What a nanobody needs to hold the F57 and R85 face of nucleoside diphosphate kinase

The target is nucleoside diphosphate kinase, the enzyme that moves phosphate groups between nucleotides; the chain used here may be only one domain of it.

Target sequence: MERTFLAIKPDGVQRGLVGEIIRRFETKGFTLVGLKFLQVSKELAEQHYGVHRERPFFPSLVEFITSGPVVAMVWEGDGVIASARKIIGATNPLTAEPGTIRGDFGINIGRNLIHGSDAPETAQKEVSLWFTDAELVNWQPHLTPWLHE

The binder is a nanobody, so it has three variable loops (CDR1, CDR2, CDR3) on a fixed framework. Residues are numbered straight along each chain, not by an antibody scheme.

Starting binder: QVQLQESGGGLVQAGGSLRLSCATSTHLSSIYEMAWFRQAPGKEREFVAVLLLQEGKTDYANSVKNRFTISRDNAKNTVYLQMNSLKPEDTAVYYCAAIGANDYDDNNMDFDNWGQGTQVTVSS

Folding the sequences together gives this model.
């Protein structure tokens, strides 16, 4: 079963959007398998953004993600990586469709609320970076027969 | 698709100044990030300067800090690189590059539009 990493960034937390964001993935029918509220360390931020270390504004990326607490999550379901990014919406919130997280709540590309993995390889790396195996939960929701044929 | 055209390159003596221009085919408001890169013969392309058009932030490579300035003219849809106190080491082909405002993503920050380049030669 496919898994994706999602992170509600410090702006999403400060704006009180944690419950609403979780609701959208839960009501879609995806299964929550990991959830942490944490202050991101500099070391974790540098590993998360590590492929961008040589790019402009790398220190600013690290500064922002460490500027306040984050909600890190792992969600499971068929096609969850692509589906989660559709729920999140386009990167620029002003052009993101109404009904998406960014389209409904964001107005600035630098404050776009949430991160989601973009591909299966990236998702595997990000899940392993942010969560240990012990922090992930294997369970079956009671509603699975009503979501899947 | 944003088209980018550099101009303003040429031959200049060490200590001199030159201003490069990067004209875009679209309004600068549709661009998230514009940057200048350079490539000397036999070397890899290297970062020079960047402007985040939505935020107004700039950054520079250490080798050019305090000598080069990136700026913009919204009416002309053009970004500039003012190069002062030029050194022979600044000799390179200079490229401008852009990320569209709808194409930026914190998963993928690759520049998706590049100009053809303009030659800058600094004689000693």

In the starting model, CDR2 lies over target residues P56 and F57, while the long CDR3 reaches T91, I109, R85 and D118. So the site mixes a greasy patch with charged and polar spots. Everything below, structures and binding effects alike, is a model's estimate: plausible, but never measured. Each mutant is built on the current lead and compared with it.

First up is D59H, at the end of CDR2. With D59H in place, the target is predicted to be engaged worse than by the current lead. D59 rests against the target's F57 in the starting model. Histidine is bulkier and largely uncharged, but the mutant's interface isn't modelled reliably enough to say what it does there, so the contacts don't explain the drop. The starting design stays the lead.

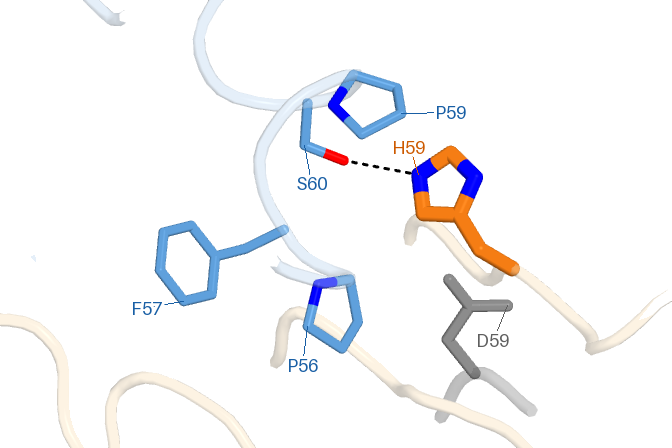
Binder mutation D59H near target residues P56, F57, P59 and S60, with the old side chain in gray, the new one in orange and the target in blue. Dashes in these pictures mark polar contacts in a single prediction; the text follows the consensus of the predictions, so the two can differ.

Next, three CDR3 mutations together: N102D/Y104R/D106S. Swapped into the current lead, they are predicted to impair binding. Before the change, N102 hydrogen-bonds to T95, Y104 sits against T91 and I109 and also makes a backbone hydrogen bond to T91, and D106 forms a salt bridge with K9. None of the three replacements has a dependable modelled position. Losing the tyrosine ring and the D106 charge probably hurts, but the mutant can't tell us which mutation matters most. The lead is unchanged.

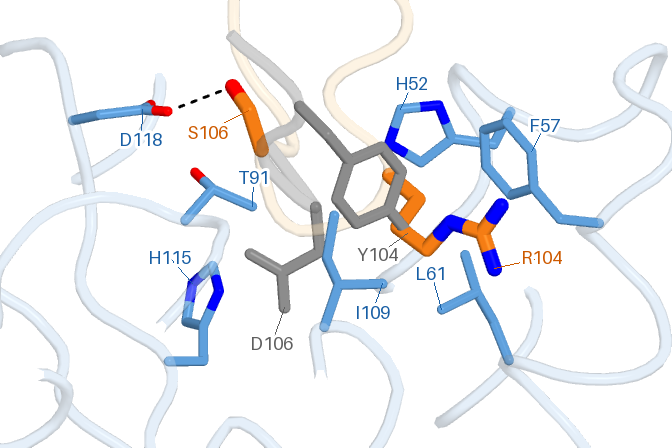
Binder mutations Y104R and D106S near target residues H52, F57, L61, T91, I109, H115 and D118.

N107A is a single mutation in the middle of CDR3. The N107A mutant is expected to lose affinity for the target. N107 hydrogen-bonds to the target's R85 and touches D118. Alanine has no polar group in its side chain, so the likely reason is the loss of that hydrogen bond, though the mutant's own contacts are uncertain. N107 stays.

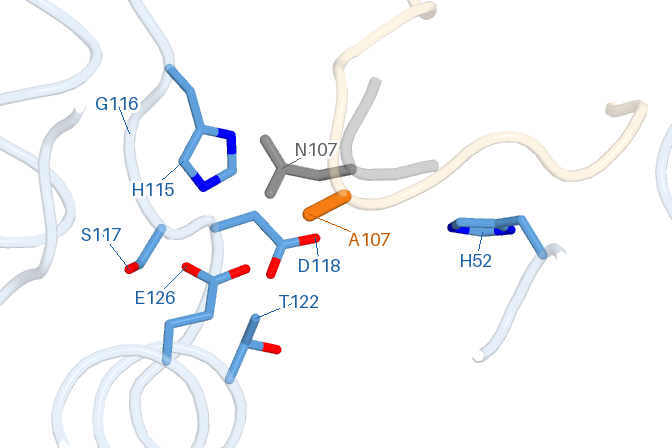
Binder mutation N107A near target residues H52, H115, G116, S117, D118, T122 and E126.

L52F/D59T changes two CDR2 residues that both touch F57. What L52F/D59T does to binding, by prediction, is weaken it. L52 offers a greasy side chain to F57, and phenylalanine would be greasy too, only larger; threonine at 59 drops the acid's charge. With no trustworthy view of either new side chain, the contacts don't settle the cause. It is, though, the second replacement of D59 to come out behind. Nothing carries forward.

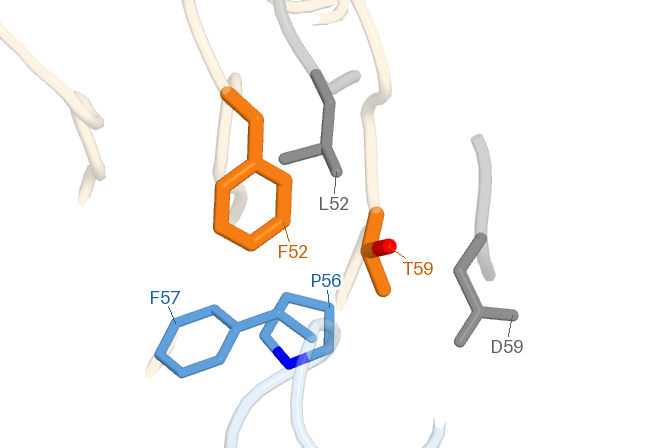
Binder mutations L52F and D59T near target residues P56 and F57.

D105F/D110G is back in CDR3. Owing to D105F/D110G, the modelled complex weakens. D105 forms a salt bridge with the target's R85, whereas D110 has no lasting contact with the target. Phenylalanine carries no charge to pair with an arginine, so D105F is the likelier culprit, but the two mutations aren't tested apart. The starting design remains the current lead.

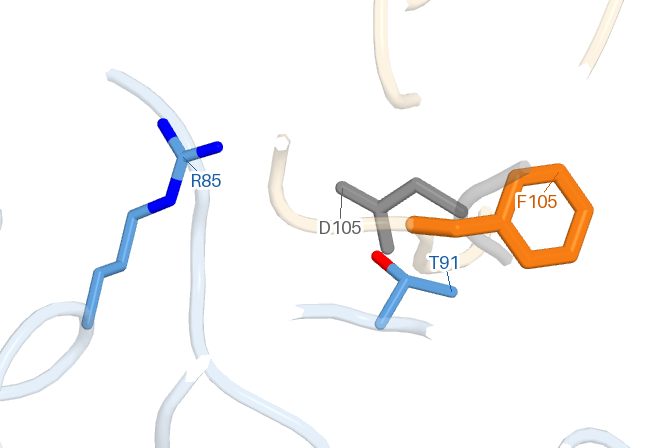
Binder mutation D105F near target residues R85 and T91.

A97D/A101L/N102D puts three mutations across the first half of CDR3. With A97D/A101L/N102D in place, the target is predicted to be engaged better than by the current lead. A97 had no steady contact; D97 now forms a salt bridge with the target's R55, as opposite charges should. L101, like A101 before it, only grazes the target, around T91, N92 and I109. D102 gives up N102's hydrogen bond to T95 for light contact with R85 and T91. The whole binder also shifts: Y32 and E33 in CDR1 now meet F57, E33 also meets P56, and V50, L52 and K57 let go of F57. The new salt bridge probably helps, but credit can't be divided among the three. All three carry forward in the new lead.

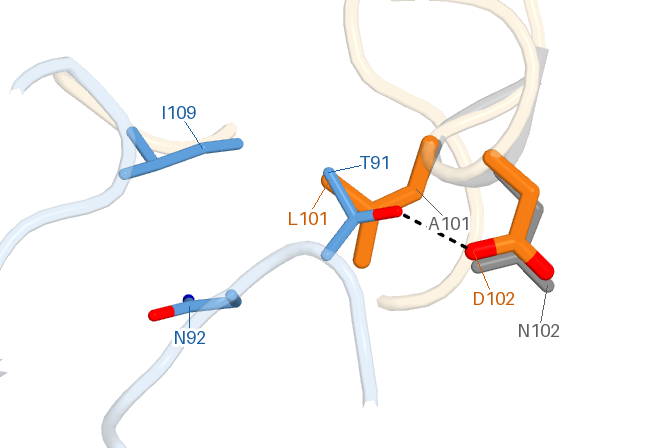
Binder mutations A101L and N102D near target residues T91, N92 and I109, with the old binder laid onto the new pose.

D103Y/D106L works on that new lead. Swapped into it, D103Y/D106L is predicted to impair binding badly. In the shifted arrangement D103 only skims H52, but D106 is busy: a salt bridge with R85, a backbone hydrogen bond to H52 and contact with D118, whose like charge sits close by. Leucine can't pair with R85, which probably accounts for part of the loss. D103Y may contribute too, and the mutant's interface is unclear. The lead stands.

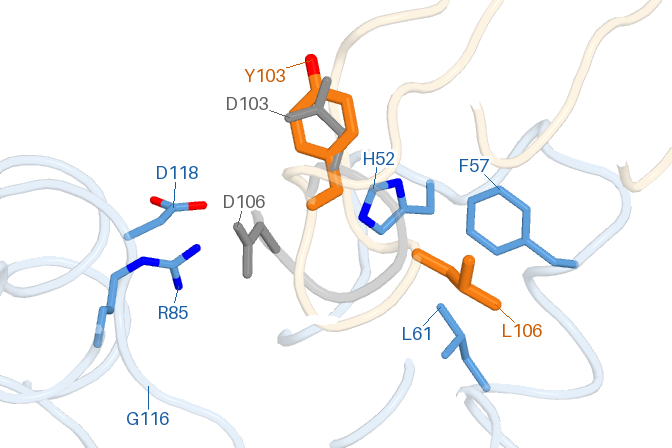
Binder mutations D103Y and D106L near target residues H52, F57, L61, R85, G116 and D118, with the variant laid onto the earlier design's pose.

Y104L/N108T is another CDR3 pair. The Y104L/N108T mutant is expected to lose affinity for the target. Y104 now lies among F57, L61, T91 and I109, and N108 makes a backbone hydrogen bond to D118. Leucine is greasy but lacks the aromatic ring, so it probably fills that patch less well. How much N108T adds is unknown, and the new contacts can't be read with confidence. Both original residues stay.

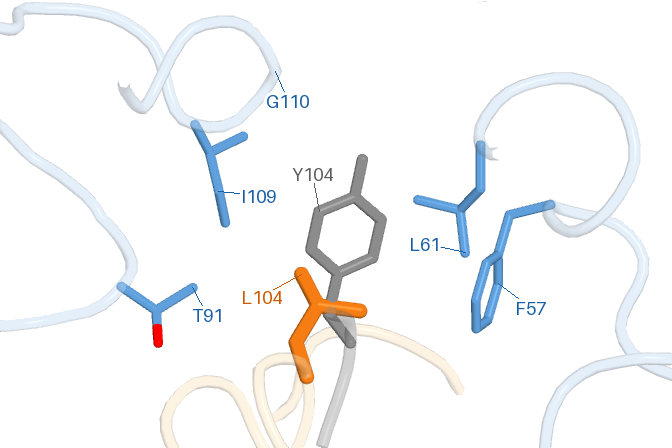
Binder mutation Y104L near target residues F57, L61, T91, I109 and G110.

D103E/D106N returns to two CDR3 positions already seen. What D103E/D106N does to predicted binding is strengthen it, by a large margin. E103 skims H52 just as D103 did. N106 keeps the backbone hydrogen bond to H52 and the contact with D118, and swaps the salt bridge with R85 for a hydrogen bond. A neutral side chain also removes the like-charge clash with D118, which is a plausible reason for the gain. Elsewhere, E33 trades its salt bridge with R55 for a hydrogen bond to the backbone of F57, Q54 settles against I109, and D105 gains a backbone hydrogen bond to R85 while losing its links to K9 and N112. The two mutations aren't separated, and both join the lead.

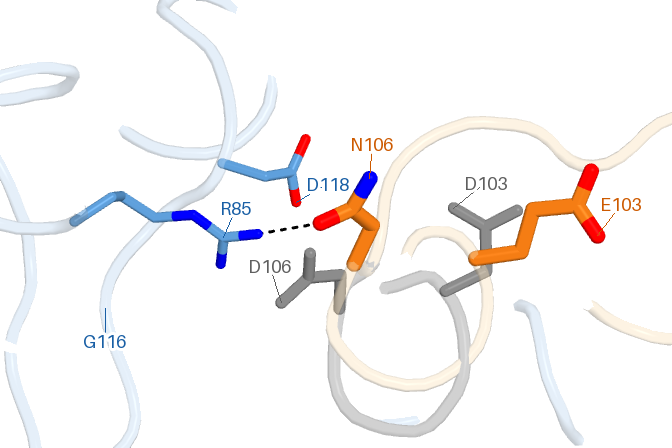
Binder mutations D103E and D106N near target residues R85, G116 and D118.

D105G is a single mutation in CDR3. Owing to D105G, the complex is predicted to weaken severely. In the current lead, D105 forms a salt bridge with R102, a hydrogen bond to T91 and a backbone hydrogen bond to R85. Glycine has no side chain to replace the first two, and that is the probable cause, even though the mutant's own contacts are unresolved. D105 stays.

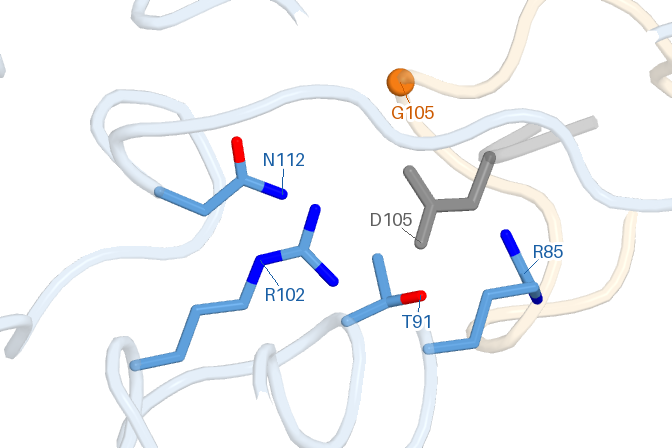
Binder mutation D105G near target residues R85, T91, R102 and N112.

Y104W swaps one aromatic side chain for a larger one. With Y104W in place, the target is predicted to be engaged worse than by the current lead. W104 touches the same F57, L61, T91 and I109 as the tyrosine. E33 even regains a salt bridge with R55, and L101 now rests on I109, while D105 loses its backbone hydrogen bond to R85. That loss may matter, but the contacts alone don't really explain the result. The tyrosine is kept.

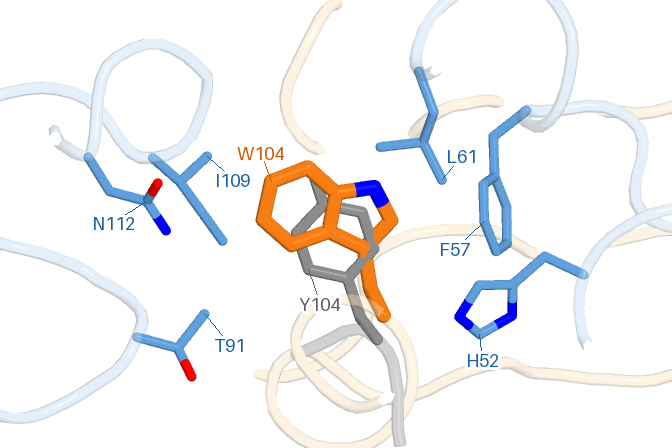
Binder mutation Y104W near target residues H52, F57, L61, T91, I109 and N112.

E55T/Y104W adds a CDR2 mutation to the same tryptophan, on the same lead. Swapped in together, E55T/Y104W is predicted to impair binding by a wide margin. E55 rests against I109, and T55 has no steady contact at all. W104 holds its four usual neighbors, but E33's hydrogen bond to the F57 backbone, D105's backbone hydrogen bond to R85 and N107's hydrogen bond to H48 all go, with only a touch of N107 on V51 in return. Since Y104W alone costs less, E55T appears to add damage of its own, probably through the lost contact. Neither is carried forward.

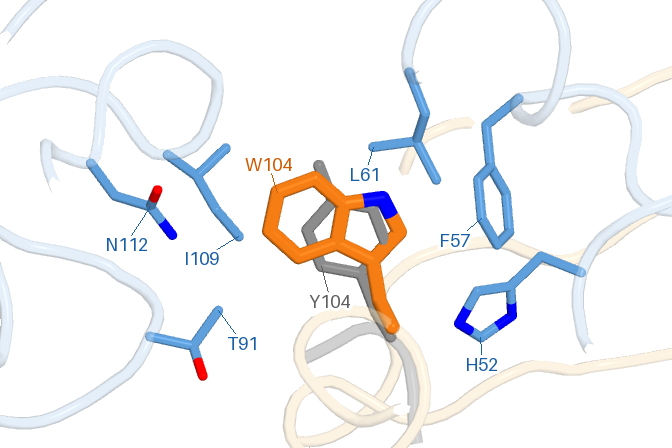
Binder mutation Y104W, from the E55T/Y104W mutant, near target residues H52, F57, L61, T91, I109 and N112.

D105G/N107D/N108S changes three CDR3 positions. The D105G/N107D/N108S mutant is expected to lose a great deal of affinity for the target. D105 has the contacts described above; N107 hydrogen-bonds to H48, H52 and E126, plus D118 through its backbone; N108 rests on D118. D105G alone is already predicted to be very costly, so it could account for much of this. N107D would also put a negative charge near E126 and D118, but its share, like that of N108S, isn't isolated. The lead holds.

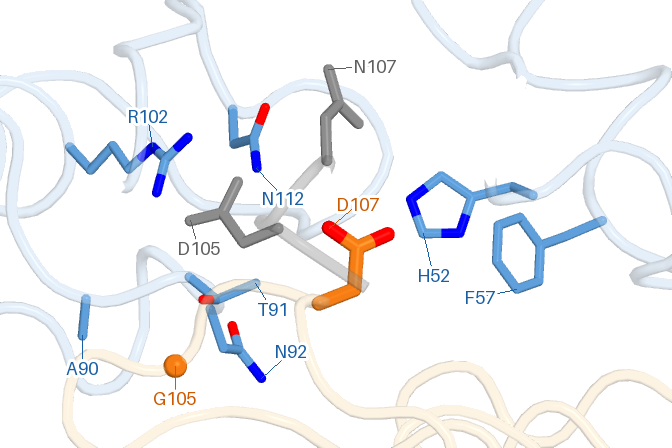
Binder mutations D105G and N107D near target residues H52, F57, A90, T91, N92, R102 and N112, with the variant laid onto the earlier design's pose.

V50S is a single mutation at the start of CDR2. What V50S does to predicted binding is strengthen it. Both V50 and S50 sit against the target's P56, and no other contact is seen to change. Serine is smaller and more polar, but the contacts don't show why that should help. S50 carries forward in the new lead.

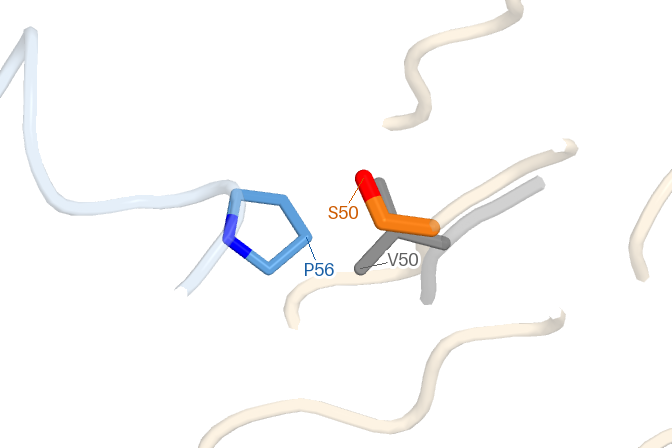
Binder mutation V50S near target residue P56.

D102L revisits a CDR3 position that already changed once. Owing to D102L, the modelled complex stays about as strong as before. D102 lightly touches T91, and L102 lightly touches R85 instead. With so little contact either way, a charged and a greasy side chain probably come out alike because neither does much. The lead keeps D102.

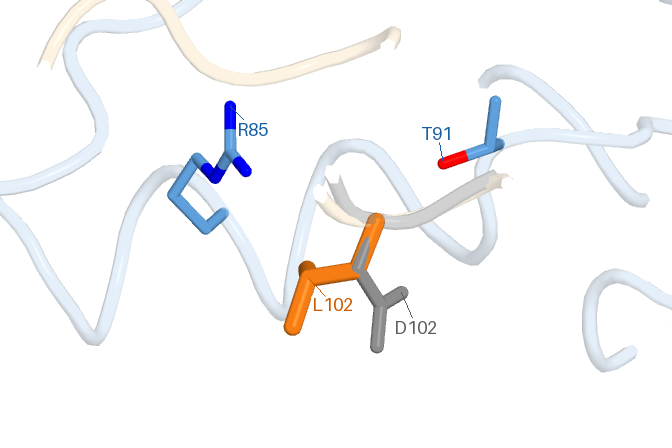
Binder mutation D102L near target residues R85 and T91.

Q54G/D97S pairs a CDR2 mutation with a CDR3 one. With Q54G/D97S in place, the target is predicted to be engaged far worse than by the current lead. Q54 hydrogen-bonds to N92 and rests on I109, and D97 holds the salt bridge with R55. Glycine has no side chain to do the first job, and serine has no charge for the second. Both losses probably count, though their shares are unknown. The lead is unchanged.

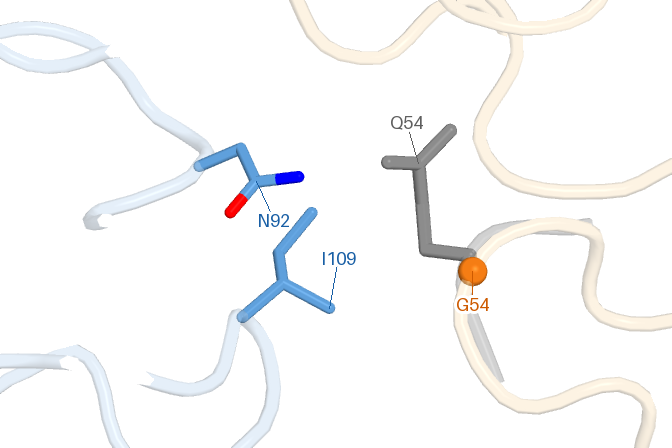
Binder mutation Q54G near target residues N92 and I109, with the variant laid onto the earlier design's pose.

That leaves the V50S mutant as the overall best, carrying V50S/A97D/A101L/N102D/D103E/D106N relative to the start and predicted to bind far better than it.

Final binder: QVQLQESGGGLVQAGGSLRLSCATSTHLSSIYEMAWFRQAPGKEREFVASLLLQEGKTDYANSVKNRFTISRDNAKNTVYLQMNSLKPEDTAVYYCDAIGLDEYDNNNMDFDNWGQGTQVTVSS

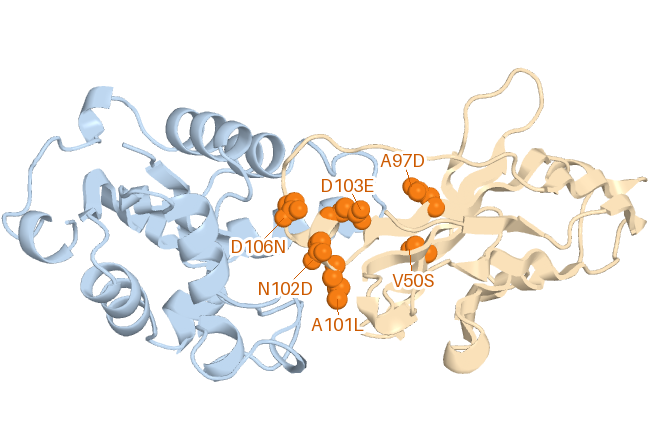
The whole final complex, with the target in pale blue, the binder in pale orange and the side chains that differ from the start as orange spheres.

So what does this target want from a binder? The predictions favor a CDR3 that does most of the work. Position 104 wants a tyrosine over F57, L61, T91 and I109: tryptophan alone is predicted to be worse, and leucine and arginine also fall behind, though in company. Position 105 wants an aspartate for T91 and R102; glycine alone is very costly, and phenylalanine fared poorly alongside another mutation. At 106, a neutral side chain that can hydrogen-bond to R85 near the acidic D118 looks best, so asparagine suits, with the caveat that it arrived together with D103E. Position 107 favors asparagine, since alanine alone is predicted to weaken binding, if only tested in the starting arrangement.

Around that core, an acid at 97 suits R55, and Q54 suits N92 and I109, although their losses were only tested together. E55 is worth keeping for its contact with I109. Serine at 50 is favored over valine beside P56, for reasons the contacts don't reveal, and D59 is best left alone on present evidence. Position 102 looks forgiving, as aspartate and leucine come out level.

What to avoid is stripping side chains from the polar contacts, putting greasy residues where R85 or R102 wants a partner, and crowding negative charge near D118. These are the model's preferences, and only an experiment can say whether any of these designs really binds.